Mutating a minibinder against a Sphingomonas BLUF domain-containing protein

The target is a BLUF domain-containing protein from Sphingomonas.

Target sequence: MYRVIYVSRSLIGGQQGTLTSIVQAAAGRNRSATIAGMLWSDDHTFVQALEGEEAAVMITMPRILADHRHTDVEMVETRPIQAPRFGAWSMIKAGESALGDECGLFLVALAGMTDTPARRRMREVMMRSLH

Starting binder sequence: MTKKERKKRLLREAKKMYKEAKAEFESKYGNKVLETPEELEEYYADYAFLYAAYQVYLMMKERVKQ

Computed backbone of the complex, before any changes:
């Protein structure tokens, strides 16, 4: 099992229809590849966490990095894991719903309290969304 | 949903997440001898998550007081 977490700058801003399409397409693709994930977004930032078999995650990452809807991608975490934390989630949009709040809190905990630039960027953005 | 109602939900969910992380950590490491670098790395990662979950819970608790 492998986990990847990244933070990036959104190029779609507050276009909610476009965000919904991104989430739906990612959920379909991740389900087929047996990848669980969470996607959070506001007007300027994407935060995504992915868990799955290493080969599946590593094949998926080039598509994400090449996606024209974001830029300035910073890797927060890239490591092997023994067990997934996301369970059976395929892709979940963070937001003010009950599920979105659960995902947002979980993403803050995944960012951790370690003070690296990428972790700080993720934590600050996520905490703002929970206000 | 009001901001007050959302703050209360966030506190409930943060507390739940912390309690579950704590129980999982204690179950996983209560009787485990850590022998390899990989095991130590996983232990520290799990501890970091538990610590962060606790800090998030405290932050949500403080926000409800305000």
């Amino acid at each position: 099992m492998y986990r990847v977490i990244y933070v990036s700058r959104s190029l779609i801003g507050g276009q909610q229809g476009t965000l919904t399409s991104i989430v739906q397409a990612a959920a379909g693709r991740n389900r087929s590849a047996t990848i669980a994930g969470m996607l959070w977004s506001d007007d300027h930032t994407f935060v995504q966490a992915l868990e799955g078999e290493e080969a599946a995650v590593m094949i998926t990452m080039p598509r994400i990095l090449a996606d024209h809807r974001h830029t300035d991608v910073e890797m927060v975490e890239t490591r092997p894991i023994q067990a997934p934390r996301f369970g059976a989630w395929s892709m979940i949009k963070a937001g003010e719903s009950a599920l979105g709040d659960e995902c947002g809190l979980f993403l803050v905990a995944l960012a951790g309290m370690t003070d690296t630039p990428a972790r700080r960027r993720m934590r600050e953005v996520m905490m703002r969304s929970l206000h | 949903m009001t901001k007050k109602e959302r703050k209360k939900r966030l506190l409930r969910e943060a507390k739940k997440m912390y309690k579950e992380a704590k129980a999982e950590f204690e179950s996983k490491y209560g009787n485990k001898v850590l022998e390899t670098p990989e095991e130590l790395e996983e232990y520290y990662a799990d501890y970091a998550f538990l610590y962060a979950a606790y800090q998030v819970y405290l932050m949500m608790k403080e926000r409800v007081k305000q």

All structures and binding effects described here are computed rather than measured, so they may be mistaken.

Step 1. The binder takes two mutations, E to V at position 13 in its first helix and F to D at position 49 in its second. Together they are predicted to diminish binding sharply. V13 removes a negative charge from beside target E102 and touches both that residue and L105, which looks harmless. F49, however, lies against target R85, F106, A109 and L110, whereas D49 only grazes R79 and M113. Putting a short, charged side chain on a largely nonpolar patch is the likelier cause, though neither mutation is tested alone. The starting design remains the parent, the best design so far and the base for the next step.

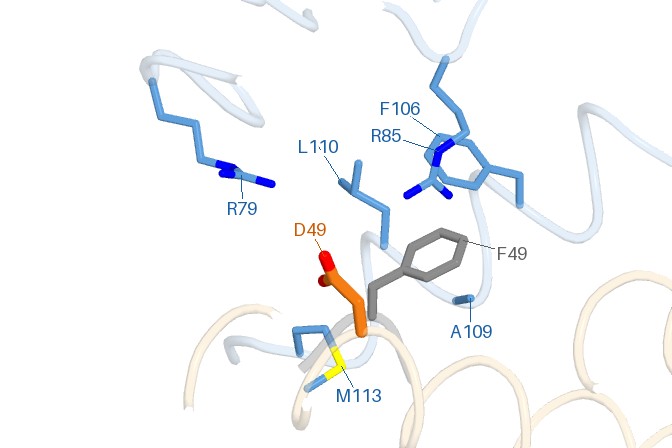
F to D at binder position 49, with the old side chain in gray, the new one in orange and target R79, R85, F106, A109, L110 and M113 in blue. Each close-up shows one of several predicted models, with close polar atoms joined by dashes; some don't hold up in repeat predictions, and the text doesn't count them.

Step 2. Y to W at position 51 is paired with A to F at position 53, both in the second helix. This variant underperforms the parent in silico and is dropped. W51 loses the tyrosine's contact with target M113, while F53 reaches target F106 and A109, where alanine only brushed the latter. Binder M17 loses its own contact with A109, so the new ring may be competing for a surface that is already occupied.

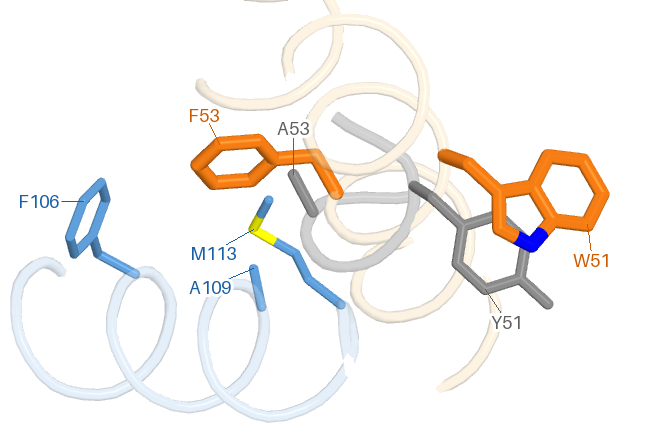
A to F at binder position 53 and Y to W at position 51, with target F106, A109 and M113.

Step 3. The mutation F to L at position 49 is predicted to be neutral. Leucine still covers target F106 and A109, and it gives up R85 and L110 while picking up M113. This suggests that the patch accepts an aliphatic side chain about as readily as an aromatic ring. With no clear gain, the parent keeps F49.

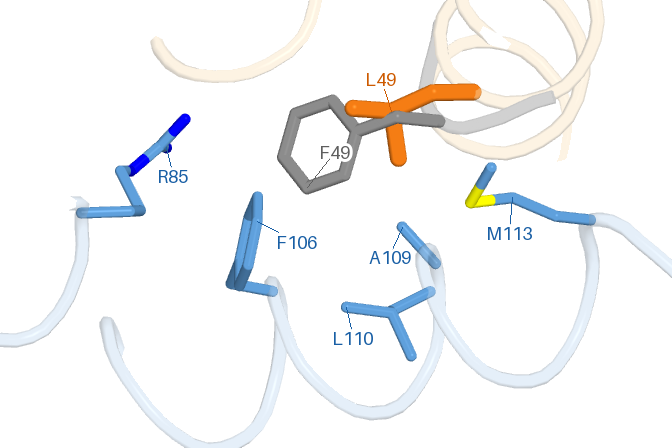
F to L at binder position 49, with target R85, F106, A109, L110 and M113.

Step 4. With R to K at position 6, in the first helix, predicted affinity is much lower. R6 forms salt bridges with target E96 and D101, rests against E96 and L130, and hydrogen bonds to the backbone of S129 and H131. Lysine keeps the charge but makes only glancing contact with target G95 and D101. The site probably depends on arginine's longer reach and its broad guanidinium group, which can donate hydrogen bonds in several directions at once. R6 stays.

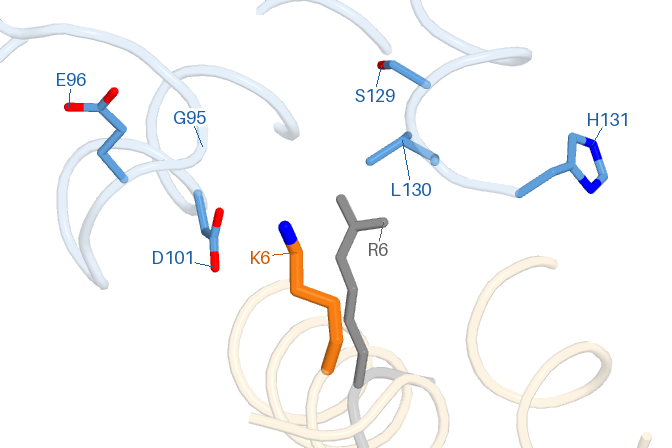
R to K at binder position 6, with target G95, E96, D101, S129, L130 and H131.

Step 5. L to I at position 10 in the first helix comes with Q to V at position 55 in the second, and the modelled interface improves. I10 meets the same target residues as the leucine did, namely D101, L105 and L130. V55 gives up the glutamine's contact with target M113 and finds no lasting replacement. Elsewhere, binder R9 loses its hydrogen bond to the backbone of target E96. These contacts do not explain the gain, and neither mutation can be credited alone. Both are carried forward in the new parent.

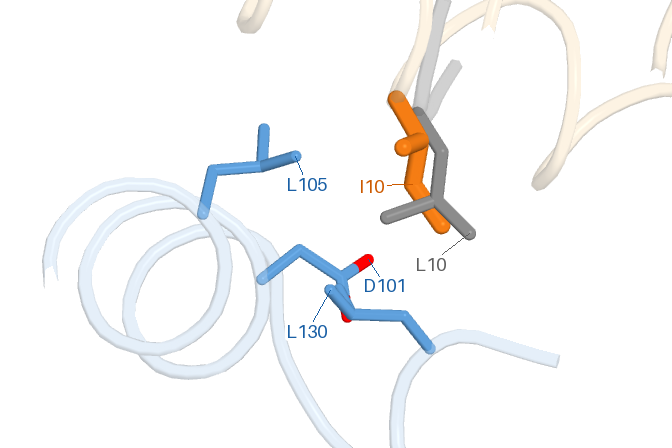
L to I at binder position 10, with target D101, L105 and L130.

Step 6. Changing A to P at position 48, in the second helix, is predicted to be deleterious. In the parent, A48 sits against target M113. Proline does not hold that contact, and its binder neighbour F49 loses M113 as well. Proline lacks the backbone NH needed for helical hydrogen bonding, so a local distortion of the helix is a plausible cause. The parent is unchanged.

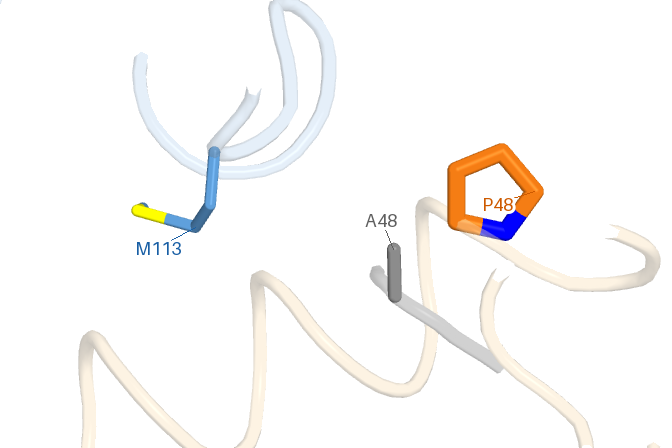
A to P at binder position 48, with target M113.

Step 7. After V to E at position 56, further along the second helix, the modelled interface deteriorates severely. V56 rests on target V108 and A109, but the variant cannot be placed reliably on the target, so the contacts of E56 are unknown. In the parent's arrangement, a carboxylate here would face nonpolar side chains that offer little in return for the water it sheds, which probably accounts for the result. The mutation is discarded.

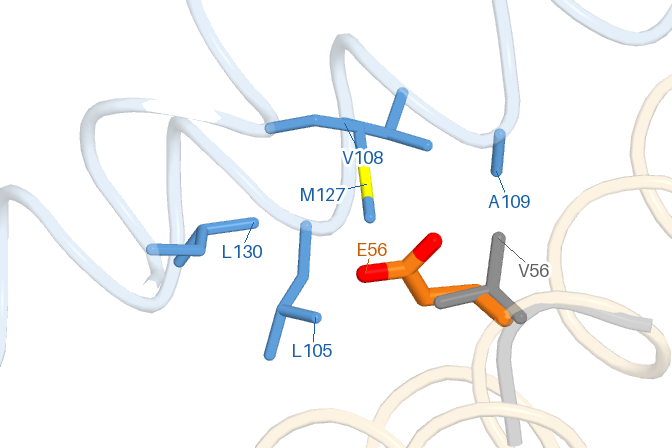
V to E at binder position 56, with the variant overlaid on the parent's pose beside target L105, V108, A109, M127 and L130.

Step 8. M to K at position 17, in the first helix, is predicted to diminish binding. Methionine spans target L105, F106 and A109. Lysine keeps L105 and touches the acidic E102, but leaves F106 and A109. Binder A48 and F49 also lose target M113, and V56 loses target A109. Lying near an opposite charge apparently does not make up for the lost hydrophobic cover, and M17 is retained.

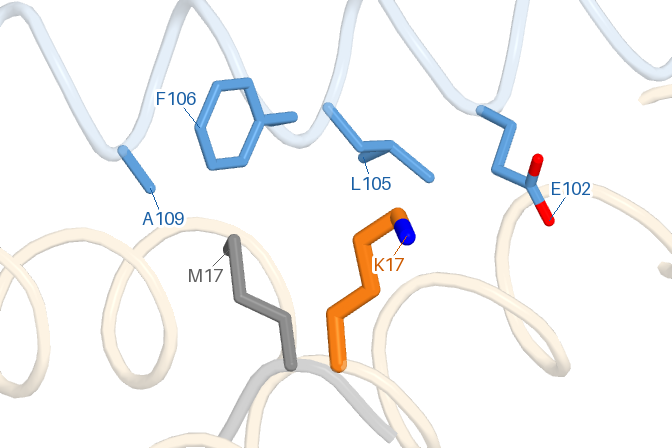
M to K at binder position 17, with target E102, L105, F106 and A109.

Step 9. E to M at position 13, in the first helix, is predicted to boost binding. The glutamate touches target E102, which brings like charges close together. Methionine keeps that contact without the charge and extends across target A98, D101 and L105, while binder R9 regains its hydrogen bond to the backbone of target E96. Relief of repulsion and broader packing by a long, flexible side chain probably both contribute. Valine also removed the charge in step 1, but the accompanying mutation obscures its effect. M13 joins I10 and V55 in the new parent.

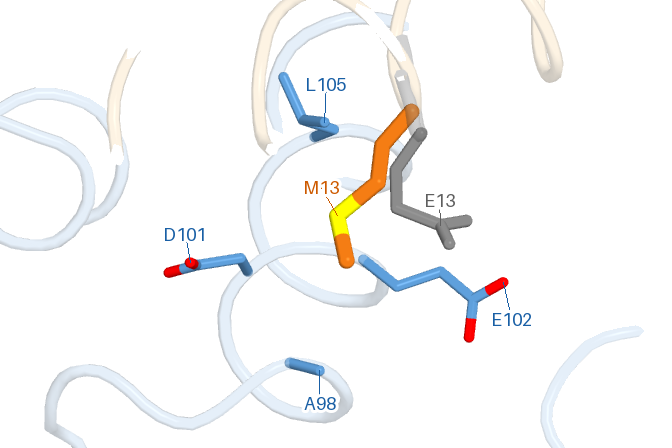
E to M at binder position 13, with target A98, D101, E102 and L105.

Step 10. A variant with R to K at position 9 in the first helix and F to M at position 49 in the second underperforms heavily in silico. R9 makes a salt bridge with target D101, hydrogen bonds to the E96 backbone and leans on A98, whereas K9 merely skims A98. Binder R6 also loses its packing against target E96 and L130. M49 gives up target L110 but keeps F106, A109 and M113, the same set that the tolerated leucine touched in step 3. That points to the lysine as the main cause without proving it. Neither mutation is kept.

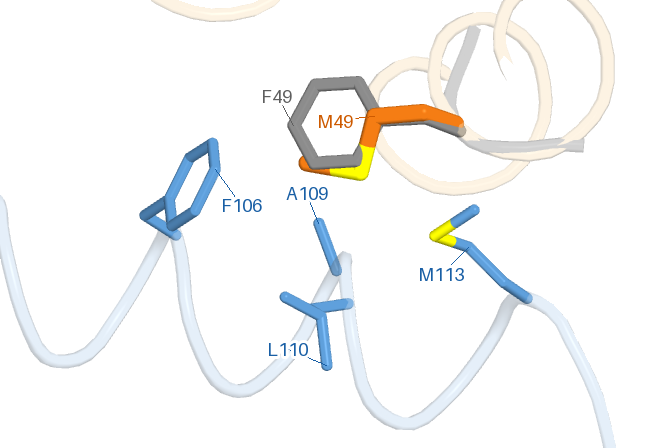
F to M at binder position 49, with target F106, A109, L110 and M113.

Step 11. With A to V at position 52, in the second helix, predicted affinity is lower. A52 fits against target A109 and G112, and valine adds V108 and M113. Some distant contacts disappear, however, including binder R6 with target L130 and binder M13 with target L105. Alanine and glycine let helices approach closely, so a branched side chain here may nudge the whole binder out of position. The parent keeps A52.

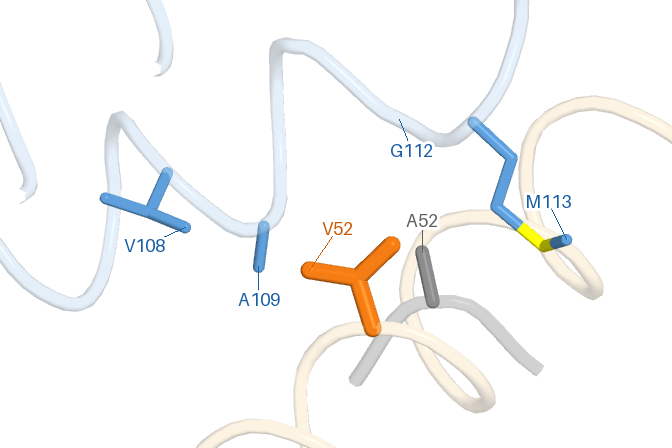
A to V at binder position 52, with target V108, A109, G112 and M113.

Step 12. E to Q at position 42 and A to I at position 45, both in the second helix, are together predicted to be neutral. Q42 still touches target Q82 but loses the glutamate's hydrogen bond to it, and binder K28 forms one instead. I45, like the alanine, hardly reaches target R79 and M113. Both positions seem to lie at the rim of the interface, where side chains have room to vary. The pair is not adopted.

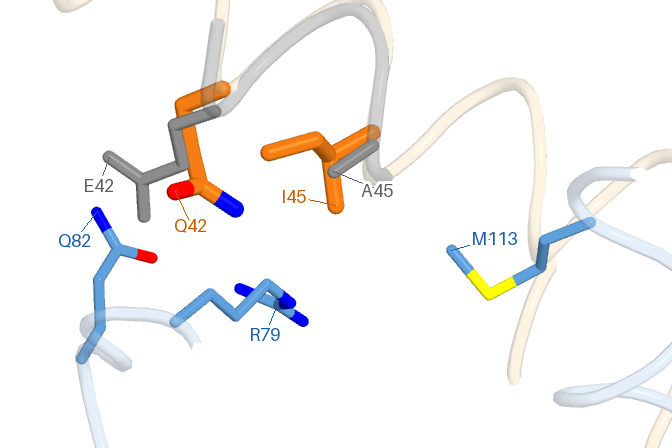
E to Q at binder position 42 and A to I at position 45, with target R79, Q82 and M113.

Step 13. The first helix receives R to Y at position 9 and K to T at position 28, a combination predicted to be strongly deleterious. Y9 retains contact with target A98 but loses the salt bridge to D101 and the hydrogen bond to the E96 backbone. Nearby, binder M13 loses target A98 and L105. T28 makes no persistent contact, but K28 only brushes target Q82 to begin with. As in step 10, removing the arginine is the more likely cause, although it is again not isolated. The parent stands.

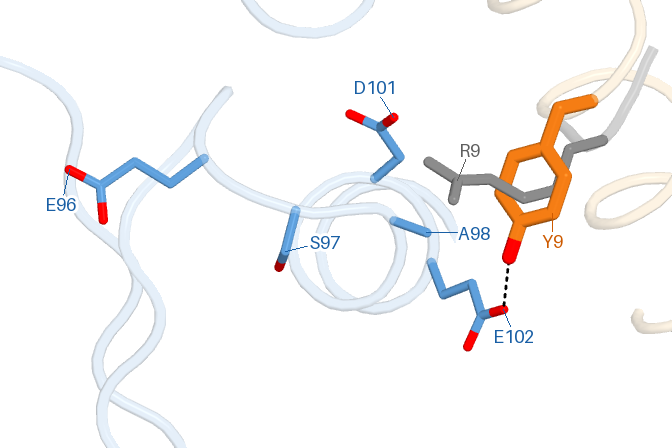
R to Y at binder position 9, with target E96, S97, A98, D101 and E102.

Step 14. On its own, E to Q at position 42 leaves predicted affinity essentially unchanged. Glutamine again stays against target Q82, while the hydrogen bond to that residue passes to binder K28. The negative charge at position 42 thus appears dispensable, perhaps because one polar contact can stand in for another at this edge. E42 remains in the parent.

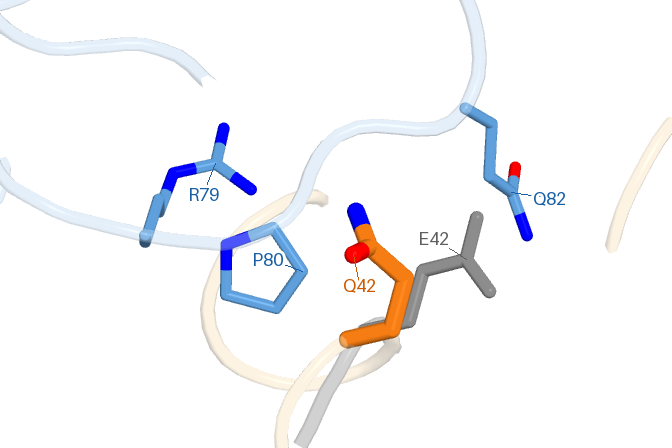
E to Q at binder position 42, with target R79, P80 and Q82.

Step 15. A to I at position 45, also made alone, performs about as well as the parent in silico. Either side chain makes only marginal contact with target R79 and M113, and the loss of packing between binder E42 and target Q82 has no evident cost. The added hydrophobic bulk probably finds too little target surface to be useful, and it is not carried forward.

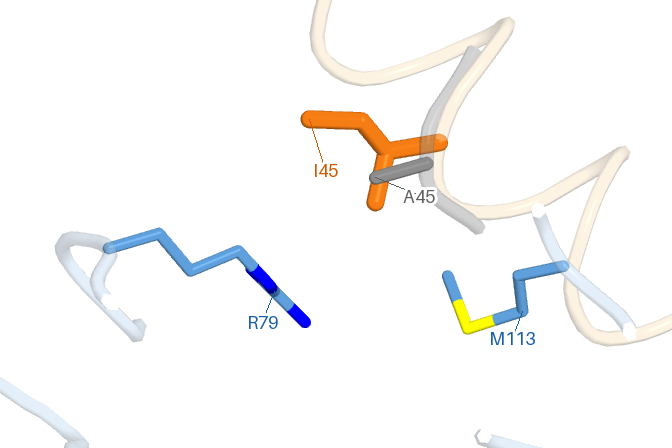
A to I at binder position 45, with target R79 and M113.

Step 16. R to E at position 6 is combined with F to L at position 49, and predicted affinity is far lower. No dependable bound arrangement emerges, so the new contacts cannot be described. In the parent, R6 pairs with target D101 and bonds to the backbone of S129 and H131, while F49 covers target F106, A109, L110 and M113. L49 alone was tolerated in an earlier parent, so suspicion falls on the charge reversal, since glutamate would repel D101 and cannot donate the arginine's hydrogen bonds. Both mutations are dropped.

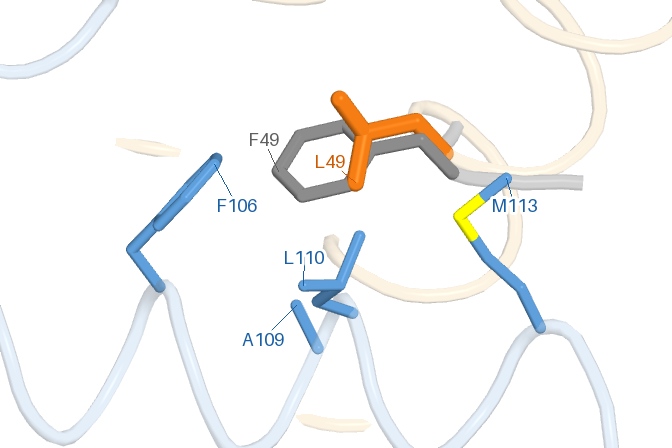
F to L at binder position 49, with target F106, A109, L110 and M113.

The best design overall is the parent from step 9, which carries L to I at position 10, E to M at position 13 and Q to V at position 55. It outperforms the starting design in silico by a wide margin, and its interface is modelled with confidence.

Final binder sequence: MTKKERKKRILRMAKKMYKEAKAEFESKYGNKVLETPEELEEYYADYAFLYAAYVVYLMMKERVKQ

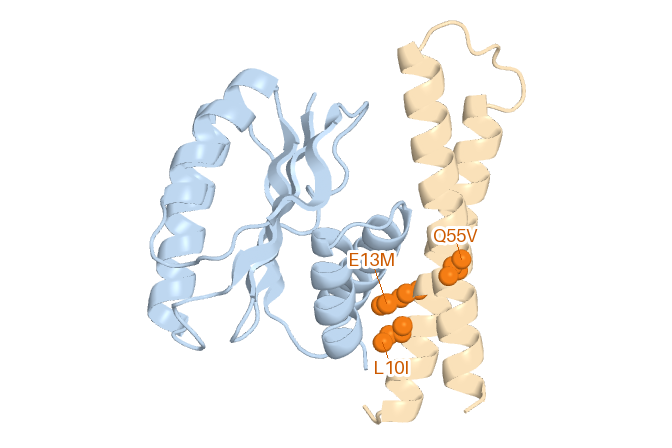
The whole final complex, with the target in pale blue, the binder in pale orange and the side chains that differ from the start as orange spheres.

Against this target, the predictions favor arginine at binder positions 6 and 9. Both pair with target D101, with R6 also bonding to the backbone of S129 and H131, and R9 to that of E96. Even lysine is a poor substitute at position 6. The same seems true at position 9, though that evidence comes only from paired mutations.

Along the target helix from L105 to M113, the predictions favor nonpolar side chains sized to the available space. On the binder's first helix these are I10, M13, A14 and M17, with M13 also avoiding a like charge beside target E102. On the second they are alanine at positions 48 and 52, phenylalanine or leucine at 49, and valine at 56. Binder M60 touches target L105 and M127, and binder R63 bonds to the backbone of target L130, but neither has been varied. Positions 42 and 45 tolerate the mutations tried without gaining from them.

The predictions argue against charge at binder positions 17 and 56, and probably at 49, as well as an acidic residue at 6 or 13, proline at 48 and extra bulk at 52. Enlarging positions 51 and 53 together is also disfavored. A side chain that touches more of the target is not necessarily an improvement, so each mutation is best judged along with the contacts it disturbs elsewhere.